Client: The target is a DMP19 family protein from Vibrio nigripulchritudo, possibly just one domain of it.

Target sequence: MSFVSSKASADSMEDLIRRLYTKEESLGFHSLSDVEKNIVVVSSTLYAIDNGGLTDLCVNYSGKYINIAPKSFSAVGALEAAELLTKFVQWFGLVRPFKSRFLREAQFNFNYTRRSNEFDALDEEWDSSKLRIENYLEQYIDSCYHKY

Starting minibinder: MLELLIAFFARALVRNFQESEEIGREAVEQLRREARAVRRSPNPDERELAVLRALLIVADAYERATPGERAAIERDLQEGADEYERRVEEEERR

Backbone model:
């Protein structure tokens, strides 16, 4: 599959991503290749934001990879999204977001009470931008993953 | 263990409040009280509140620090947080 935006290609991509989630869950993130890690991080981050905005990354388990998400989004070519996620990580201030959902939710509550306007602006910018992340991810899978 | 995270934050402040010793001492004493509160309570809500209060204590101390102290405090806070997460990951693998 060397092109994007086909219905058959989208179904194949969804199936691959589901298998990678299963691999990550059963064998751990470290078991994934670099390419597989990028696929898992980008797809899970996108899915979480679609579910509940940037807030979902703060308060749910979906956010455990947000410190490496900017790198993964850059790797797939989604540079505008990577920049927004870098700003999102920086919004946490003194200490980067924890992998622990419990601690990260505490960080979010602390920071949101103090700087909600900045957070809401990032969330709005993500929602209003045409980031085309699925297109970048499909191209990445076609060029980097299937060559094995 | 959350009490360890709060202790690492206290360590960062102890190391780096050279010119503002009273501010650092006050903050460290408050952090140690929160660490004790976390250790004594099995209640998740009380543990979350203790973490929130620790973050507030650290932020207040940071805002009152000199620019030179701030840079060092930021570095050591992050080192403590990273060390805590390494220990949690080690425990989860066992």
């Amino acid at each position: 599959m060397s092109f994007v935006s086909s219905k058959a290609s989208a179904d194949s991509m969804e199936d691959l991503i589901r298998r990678l989630y299963t691999k990550e869950e059963s064998l751990g993130f470290h078991s994934l290749s670099d390419v597989e890690k990028n696929i898992v991080v980008v797809s899970s981050t996108l899915y979480a934001i679609d579910n509940g905005g940037l807030t979902d990354l703060c308060v749910n388990y979906s956010g455990k990879y947000i410190n490496i998400a900017p790198k993964s989004f850059s790797a797939v070519g989604a540079l505008e999204a990577a920049e927004l996620l870098t700003k999102f990580v920086q919004w946490f201030g003194l200490v980067r977001p924890f992998k622990s959902r419990f601690l990260r939710e505490a960080q979010f509550n602390f920071n949101y009470t103090r700087r909600s306007n900045e957070f809401d602006a990032l969330d709005e910018e993500w929602d209003s931008s045409k980031l085309r992340i699925e297109n970048y991810l499909e191209q990445y899978i076609d060029s980097c993953y299937h060559k094995y | 263990m959350l009490e360890l995270l709060i202790a690492f934050f206290a360590r960062a402040l102890v190391r780096n409040f050279q010119e503002s010793e009273e501010i650092g001492r006050e903050a460290v004493e408050q952090l140690r009280r929160e660490a004790r509160a976390v250790r004594r309570s099995p209640n998740p809500d009380e543990r979350e509140l203790a973490v929130l209060r620790a973050l507030l204590i650290v932020a207040d101390a940071y805002e009152r620090a000199t620019p030179g102290e701030r840079a060092a405090i930021e570095r050591d806070l992050q080192e403590g947080a990273d060390e805590y997460e390494r220990r949690v990951e080690e425990e989860e693998r066992r």

Where do they meet?

Consultant: At a target loop, Leu94 to Lys99, and the helical stretch from Phe102 to Phe110. Binder helices 1, 3 and 4 cover this site. Every residue I number 94 or higher is the target's; the rest are the binder's. All structures and outcomes here are computed predictions, not measurements.

Client: What do L5N and A81R do to complex formation?

Consultant: It is predicted to be strongly disfavoured, with no reliable pose. Leu5 and Ala81 both rest against Phe98, and Leu5 also meets Leu103. Polar replacements probably suit this oily patch poorly.

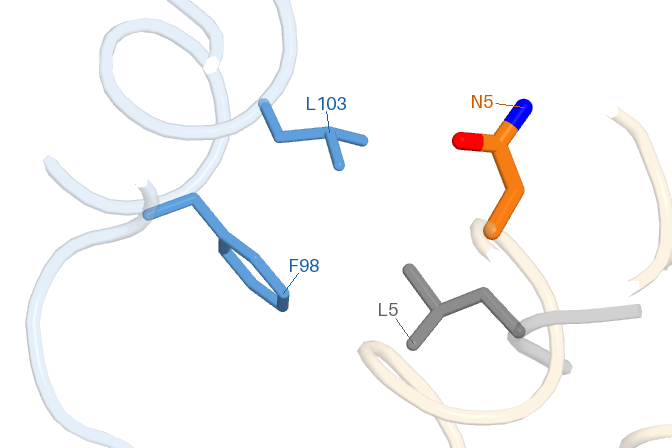
L5N overlaid on the earlier pose near Phe98 and Leu103, with the old side chain gray, the new one orange and target residues blue. Each close-up shows one of several predicted models, with close polar atoms joined by dashes; the text follows the consensus of the predictions, so the two can differ.

Client: Would dropping L2I with V51A mean missing a better binder?

Consultant: No, predicted binding declines. Position 2 loses Phe102, both new residues only graze Leu103, and Leu55 trades Phe110 for Ala106. Thinner coverage of Leu103 may be the cost.

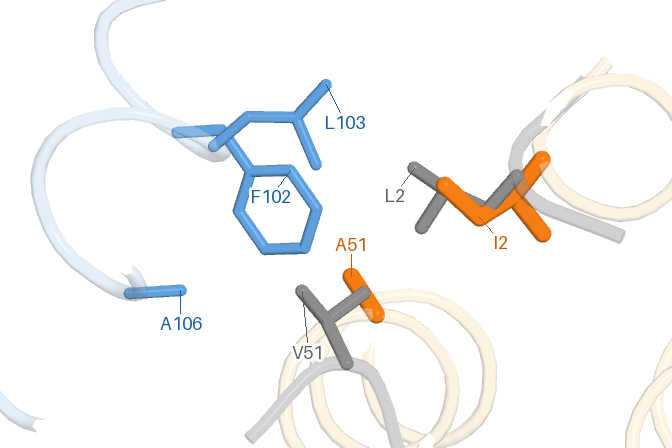
V51A and L2I near Phe102, Leu103 and Ala106.

Client: Do L77W and Y84M hold the target more firmly?

Consultant: No, far less firmly in the prediction, which finds no dependable arrangement. In helix 4, Leu77 brushes Val95 and Tyr84 lies against Leu103. Tryptophan may crowd the loop, or methionine may replace the ring poorly.

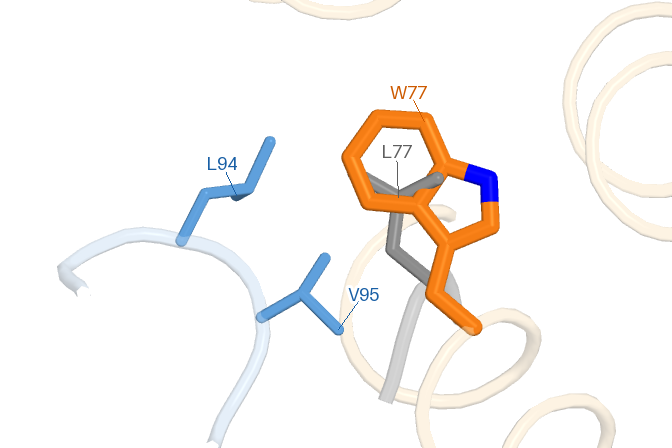
L77W near Leu94 and Val95.

Client: Is binding worse or better with Y62F and Q78E?

Consultant: Much worse, as modelled, and the pose is uncertain. Tyr62 contacts Leu94, while Gln78 hydrogen-bonds to the Arg96 backbone. Glutamate cannot donate a hydrogen bond as glutamine can, though the lost tyrosine hydroxyl could also matter.

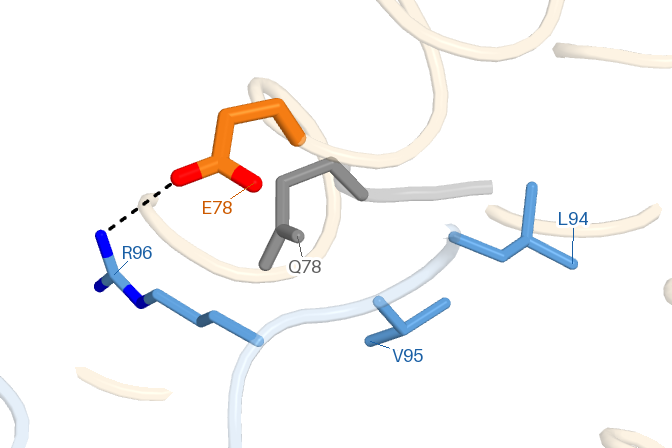
Q78E near Leu94, Val95 and Arg96.

Client: What are L55V and Q78E likely to do?

Consultant: Likely diminish binding sharply; no convincing complex emerges. Valine may be too short to reach Gln107 and Phe110 as Leu55 does from helix 3. Q78E is shared with the previous round but never appears alone, so its part is unclear.

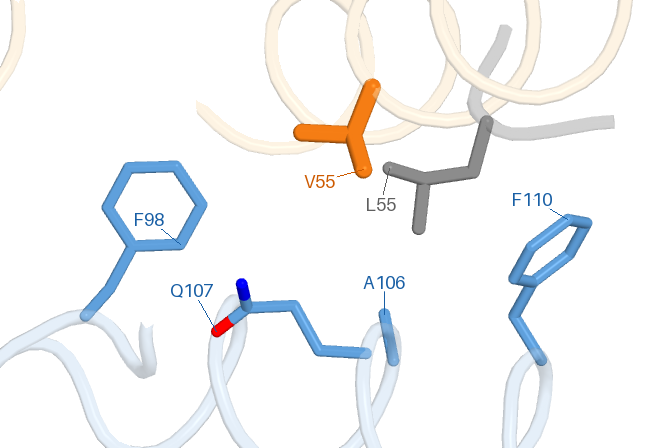
L55V near Phe98, Ala106, Gln107 and Phe110.

Client: After L4E and A37D, does the binder attach better?

Consultant: No, it is predicted to attach far less well, without a settled pose. Neither original residue steadily touches the target, so contacts don't explain this. The new charges might disturb the binder's fold.

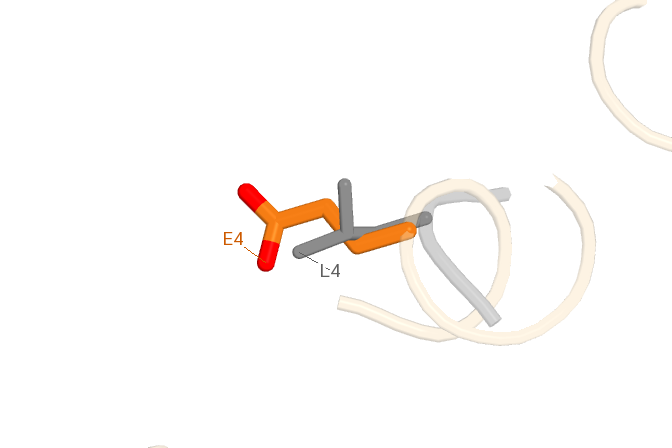
L4E, with no target residue close enough to draw.

Client: How do L52E and V58I affect complex formation?

Consultant: It is predicted to be favoured, making this the best design so far. In helix 3, Glu52 keeps leucine's contact with Ala106, and Ile58 grazes Val95 as well as Leu94. Glu48 gains Ala106, while Leu2 loses Phe102 and Leu103, and Ala59 loses Phe110. These mixed shifts don't clearly explain the gain, but both substitutions carry forward.

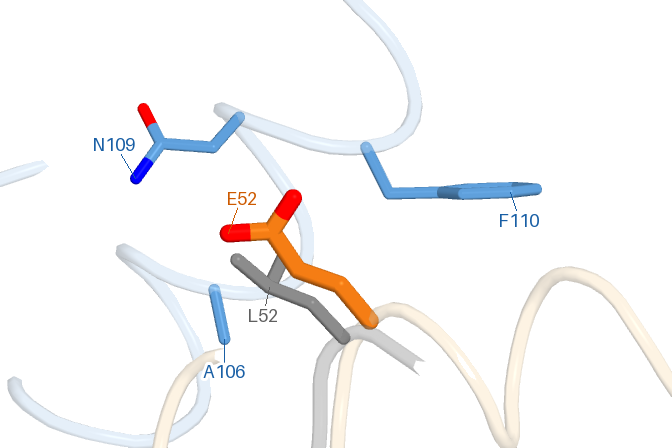
L52E near Ala106, Asn109 and Phe110.

Client: Would I miss a better binder by skipping L5W with L56W?

Consultant: No, predicted binding falls steeply and no pose is trustworthy. Leu5 fits against Phe98 and Leu103, and Leu56 against Phe110. Tryptophan is also hydrophobic, but may be too bulky at either spot.

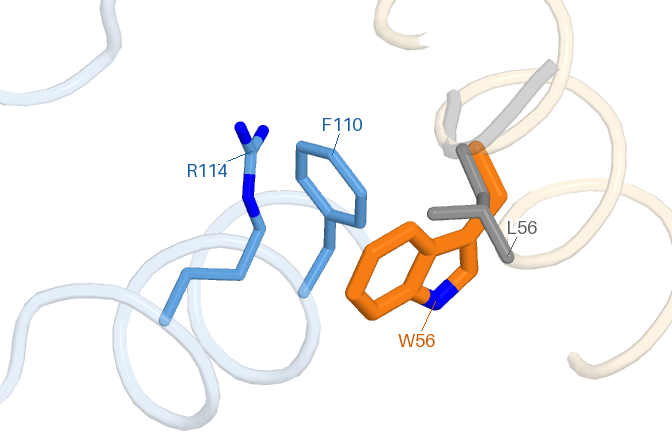
L56W near Phe110 and Arg114.

Client: Do E48L and I58L grip more firmly than the best design so far?

Consultant: No, about as firmly in the prediction, so neither is kept. Leu48 retains Phe102 and Ala106 and adds Glu105, while Glu52 takes over the hydrogen bond to Asn109 from position 48. Leu58 grazes the loop much as isoleucine does. Leu2 regains Phe102, but Gln78 loses its backbone hydrogen bond, so gains and losses may cancel.

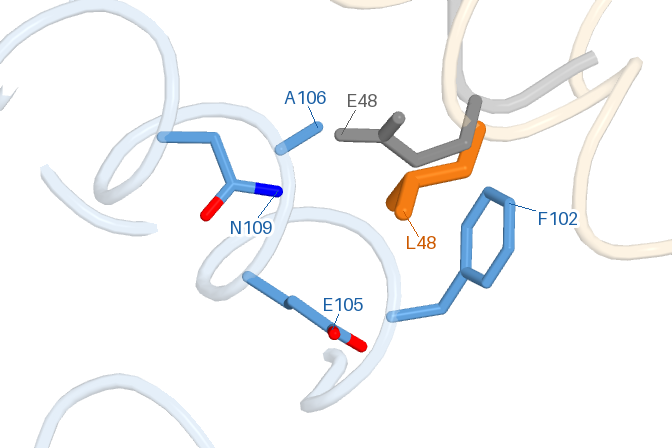
E48L near Phe102, Glu105, Ala106 and Asn109.

Client: Worse or better with E48M and Q78Y?

Consultant: Better, by prediction, and both join the best design so far. Met48 lies against Phe102, Glu105 and Ala106, removing a negative charge near Glu105. Again Glu52 bonds to Asn109 and Leu2 regains Phe102. Tyr78 gives up the backbone hydrogen bond but still leans on Arg96, a good partner for an aromatic ring. Leu48 makes the same contacts as Met48 without an overall gain, which hints at the tyrosine, though neither substitution is isolated.

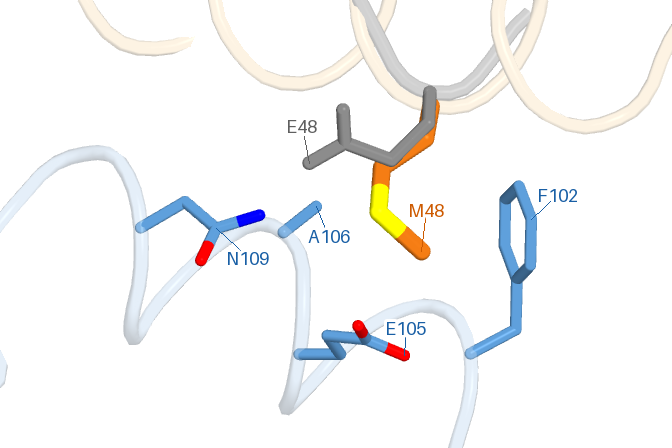
E48M near Phe102, Glu105, Ala106 and Asn109.

Client: What should I expect from E52L and Y78D?

Consultant: Much weaker predicted binding. Leu52 picks up Phe110 and Leu2 picks up Leu103, but the hydrogen bond to Asn109 disappears, and short Asp78 hardly reaches Arg96. Either loss could matter; opposite charge alone seems insufficient at position 78.

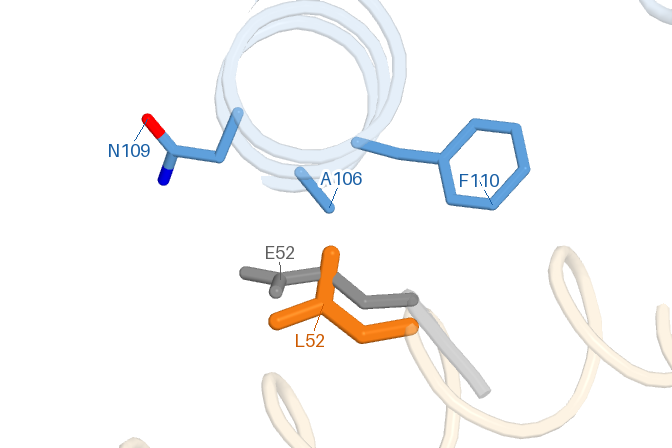
E52L near Ala106, Asn109 and Phe110.

Client: Does the binder attach better after L55P and E85V?

Consultant: No, far less well in the model, with no credible placement. Leu55 now spans Val95, Gln107 and Phe110, and proline may kink its helix. Valine cannot reproduce Glu85's salt bridge with Arg96 or its hydrogen bond to the Lys99 backbone.

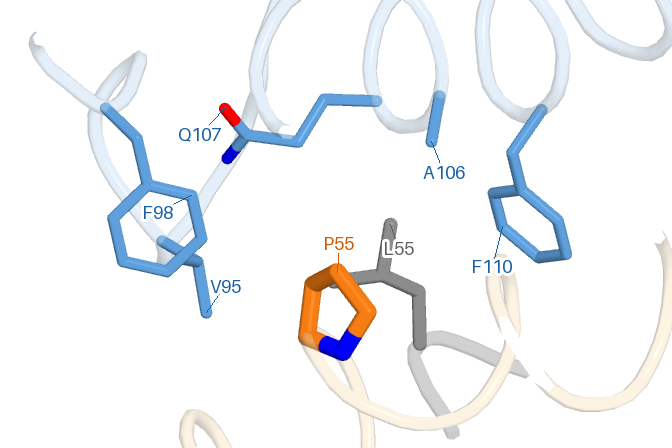
L55P near Val95, Phe98, Ala106, Gln107 and Phe110.

Client: What happens to complex formation with L2N and E89Q?

Consultant: It is predicted to be heavily disfavoured, leaving the pose unresolved. Asparagine is a poor substitute for Leu2 against Phe102, and neutral glutamine forfeits Glu89's salt bridge with Lys99. Either could be responsible.

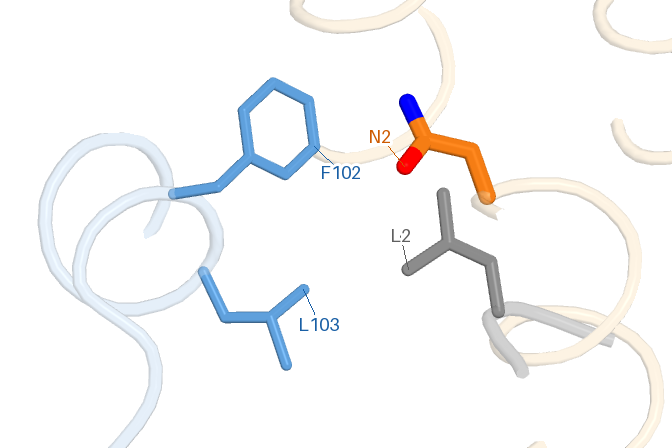
L2N near Phe102 and Leu103.

Client: If I set aside S41D with L55A, do I lose a better binder?

Consultant: No, predicted binding drops sharply, with no reliable complex. Ser41 sits in a binder loop without steady target contact, so I suspect alanine leaves a gap where Leu55 meets Val95, Gln107 and Phe110.

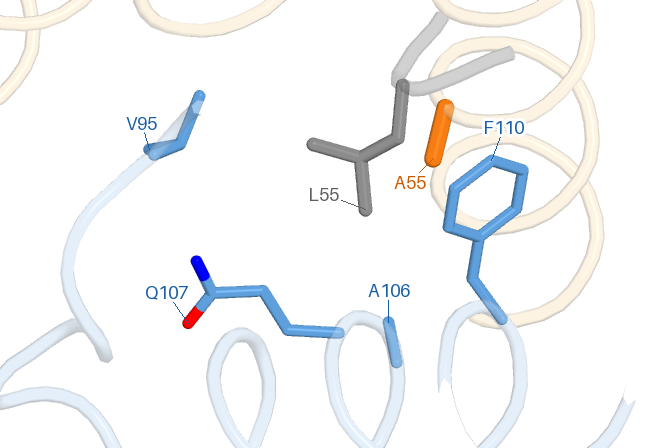
L55A near Val95, Ala106, Gln107 and Phe110.

Client: Is the target held more firmly with M48E and D82R?

Consultant: No, the predicted hold is far looser and the pose doubtful. Arg82 replaces Asp82's salt bridge to Arg96 with a like charge. Glu48 restores a negative charge near Glu105, but earlier designs tolerate it, so D82R is the likelier cause.

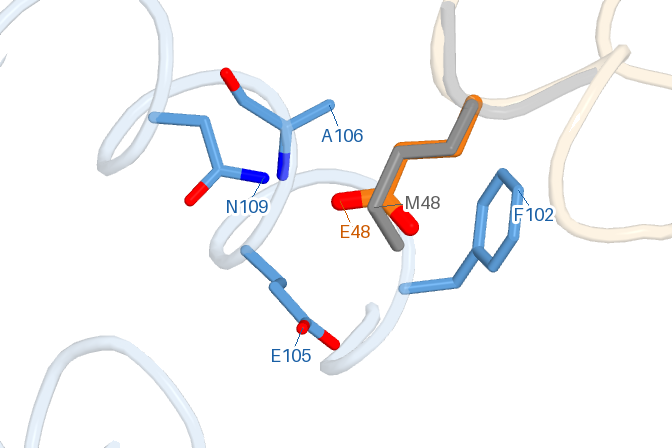
M48E overlaid on the earlier pose near Phe102, Glu105, Ala106 and Asn109.

Client: Is binding worse or better with L77E and E89D?

Consultant: Far worse, as computed, with no clear docking position. Glu77 puts a charge where leucine brushes hydrophobic Leu94 and Val95. Asp89 keeps its charge but may be too short to reach Lys99.

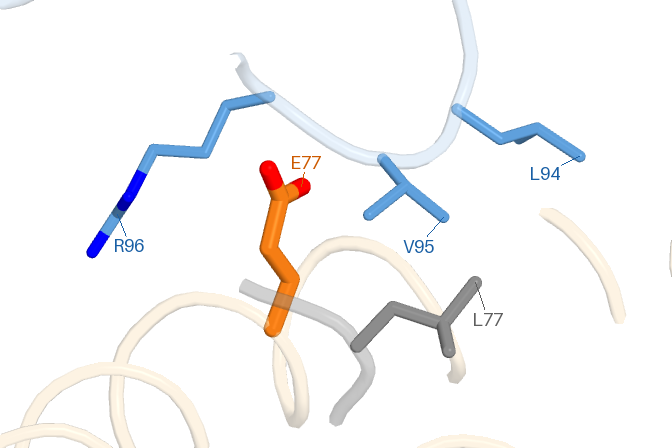
L77E overlaid on the earlier pose near Leu94, Val95 and Arg96.

Client: Which design is best overall?

Consultant: The one carrying E48M, L52E, V58I and Q78Y. It is predicted to bind far better than the start, with a confidently modelled interface.

Its sequence: MLELLIAFFARALVRNFQESEEIGREAVEQLRREARAVRRSPNPDERMLAVERALLIIADAYERATPGERAAIERDLYEGADEYERRVEEEERR

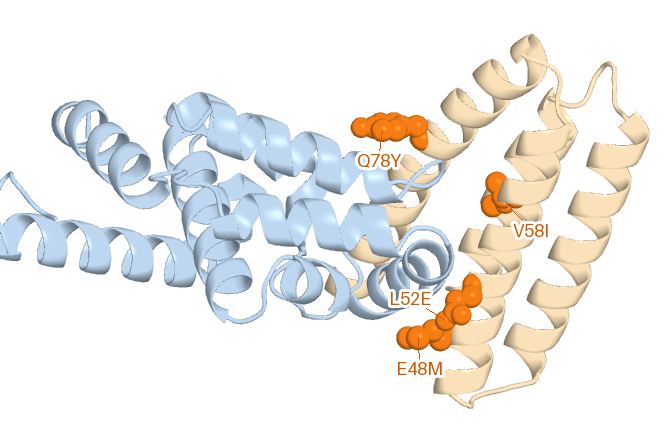
The whole final complex, with the target pale blue, the binder pale orange and side chains that differ from the start as orange spheres.

Client: So what does this target want from a binder?

Consultant: The predictions favor hydrophobic cover over its exposed oily residues: Leu2 and Met48 on Phe102; Leu5, Val51, Ala81 and Tyr84 around Phe98 and Leu103; Phe9 and Tyr62 on Val95 and Leu94; and Leu55 and Leu56 on Phe110. Around that, they favor Glu52 bonding to Asn109, Tyr78 against Arg96, and acidic Asp82, Glu85 and Glu89 facing Arg96 and Lys99.

Since substitutions come in pairs, individual preferences remain inferences. The predictions argue against shrinking Leu55, adding tryptophan or polar groups to the hydrophobic patch, placing an acid at 78, and shortening, neutralizing or reversing the acids that meet the target's basic loop.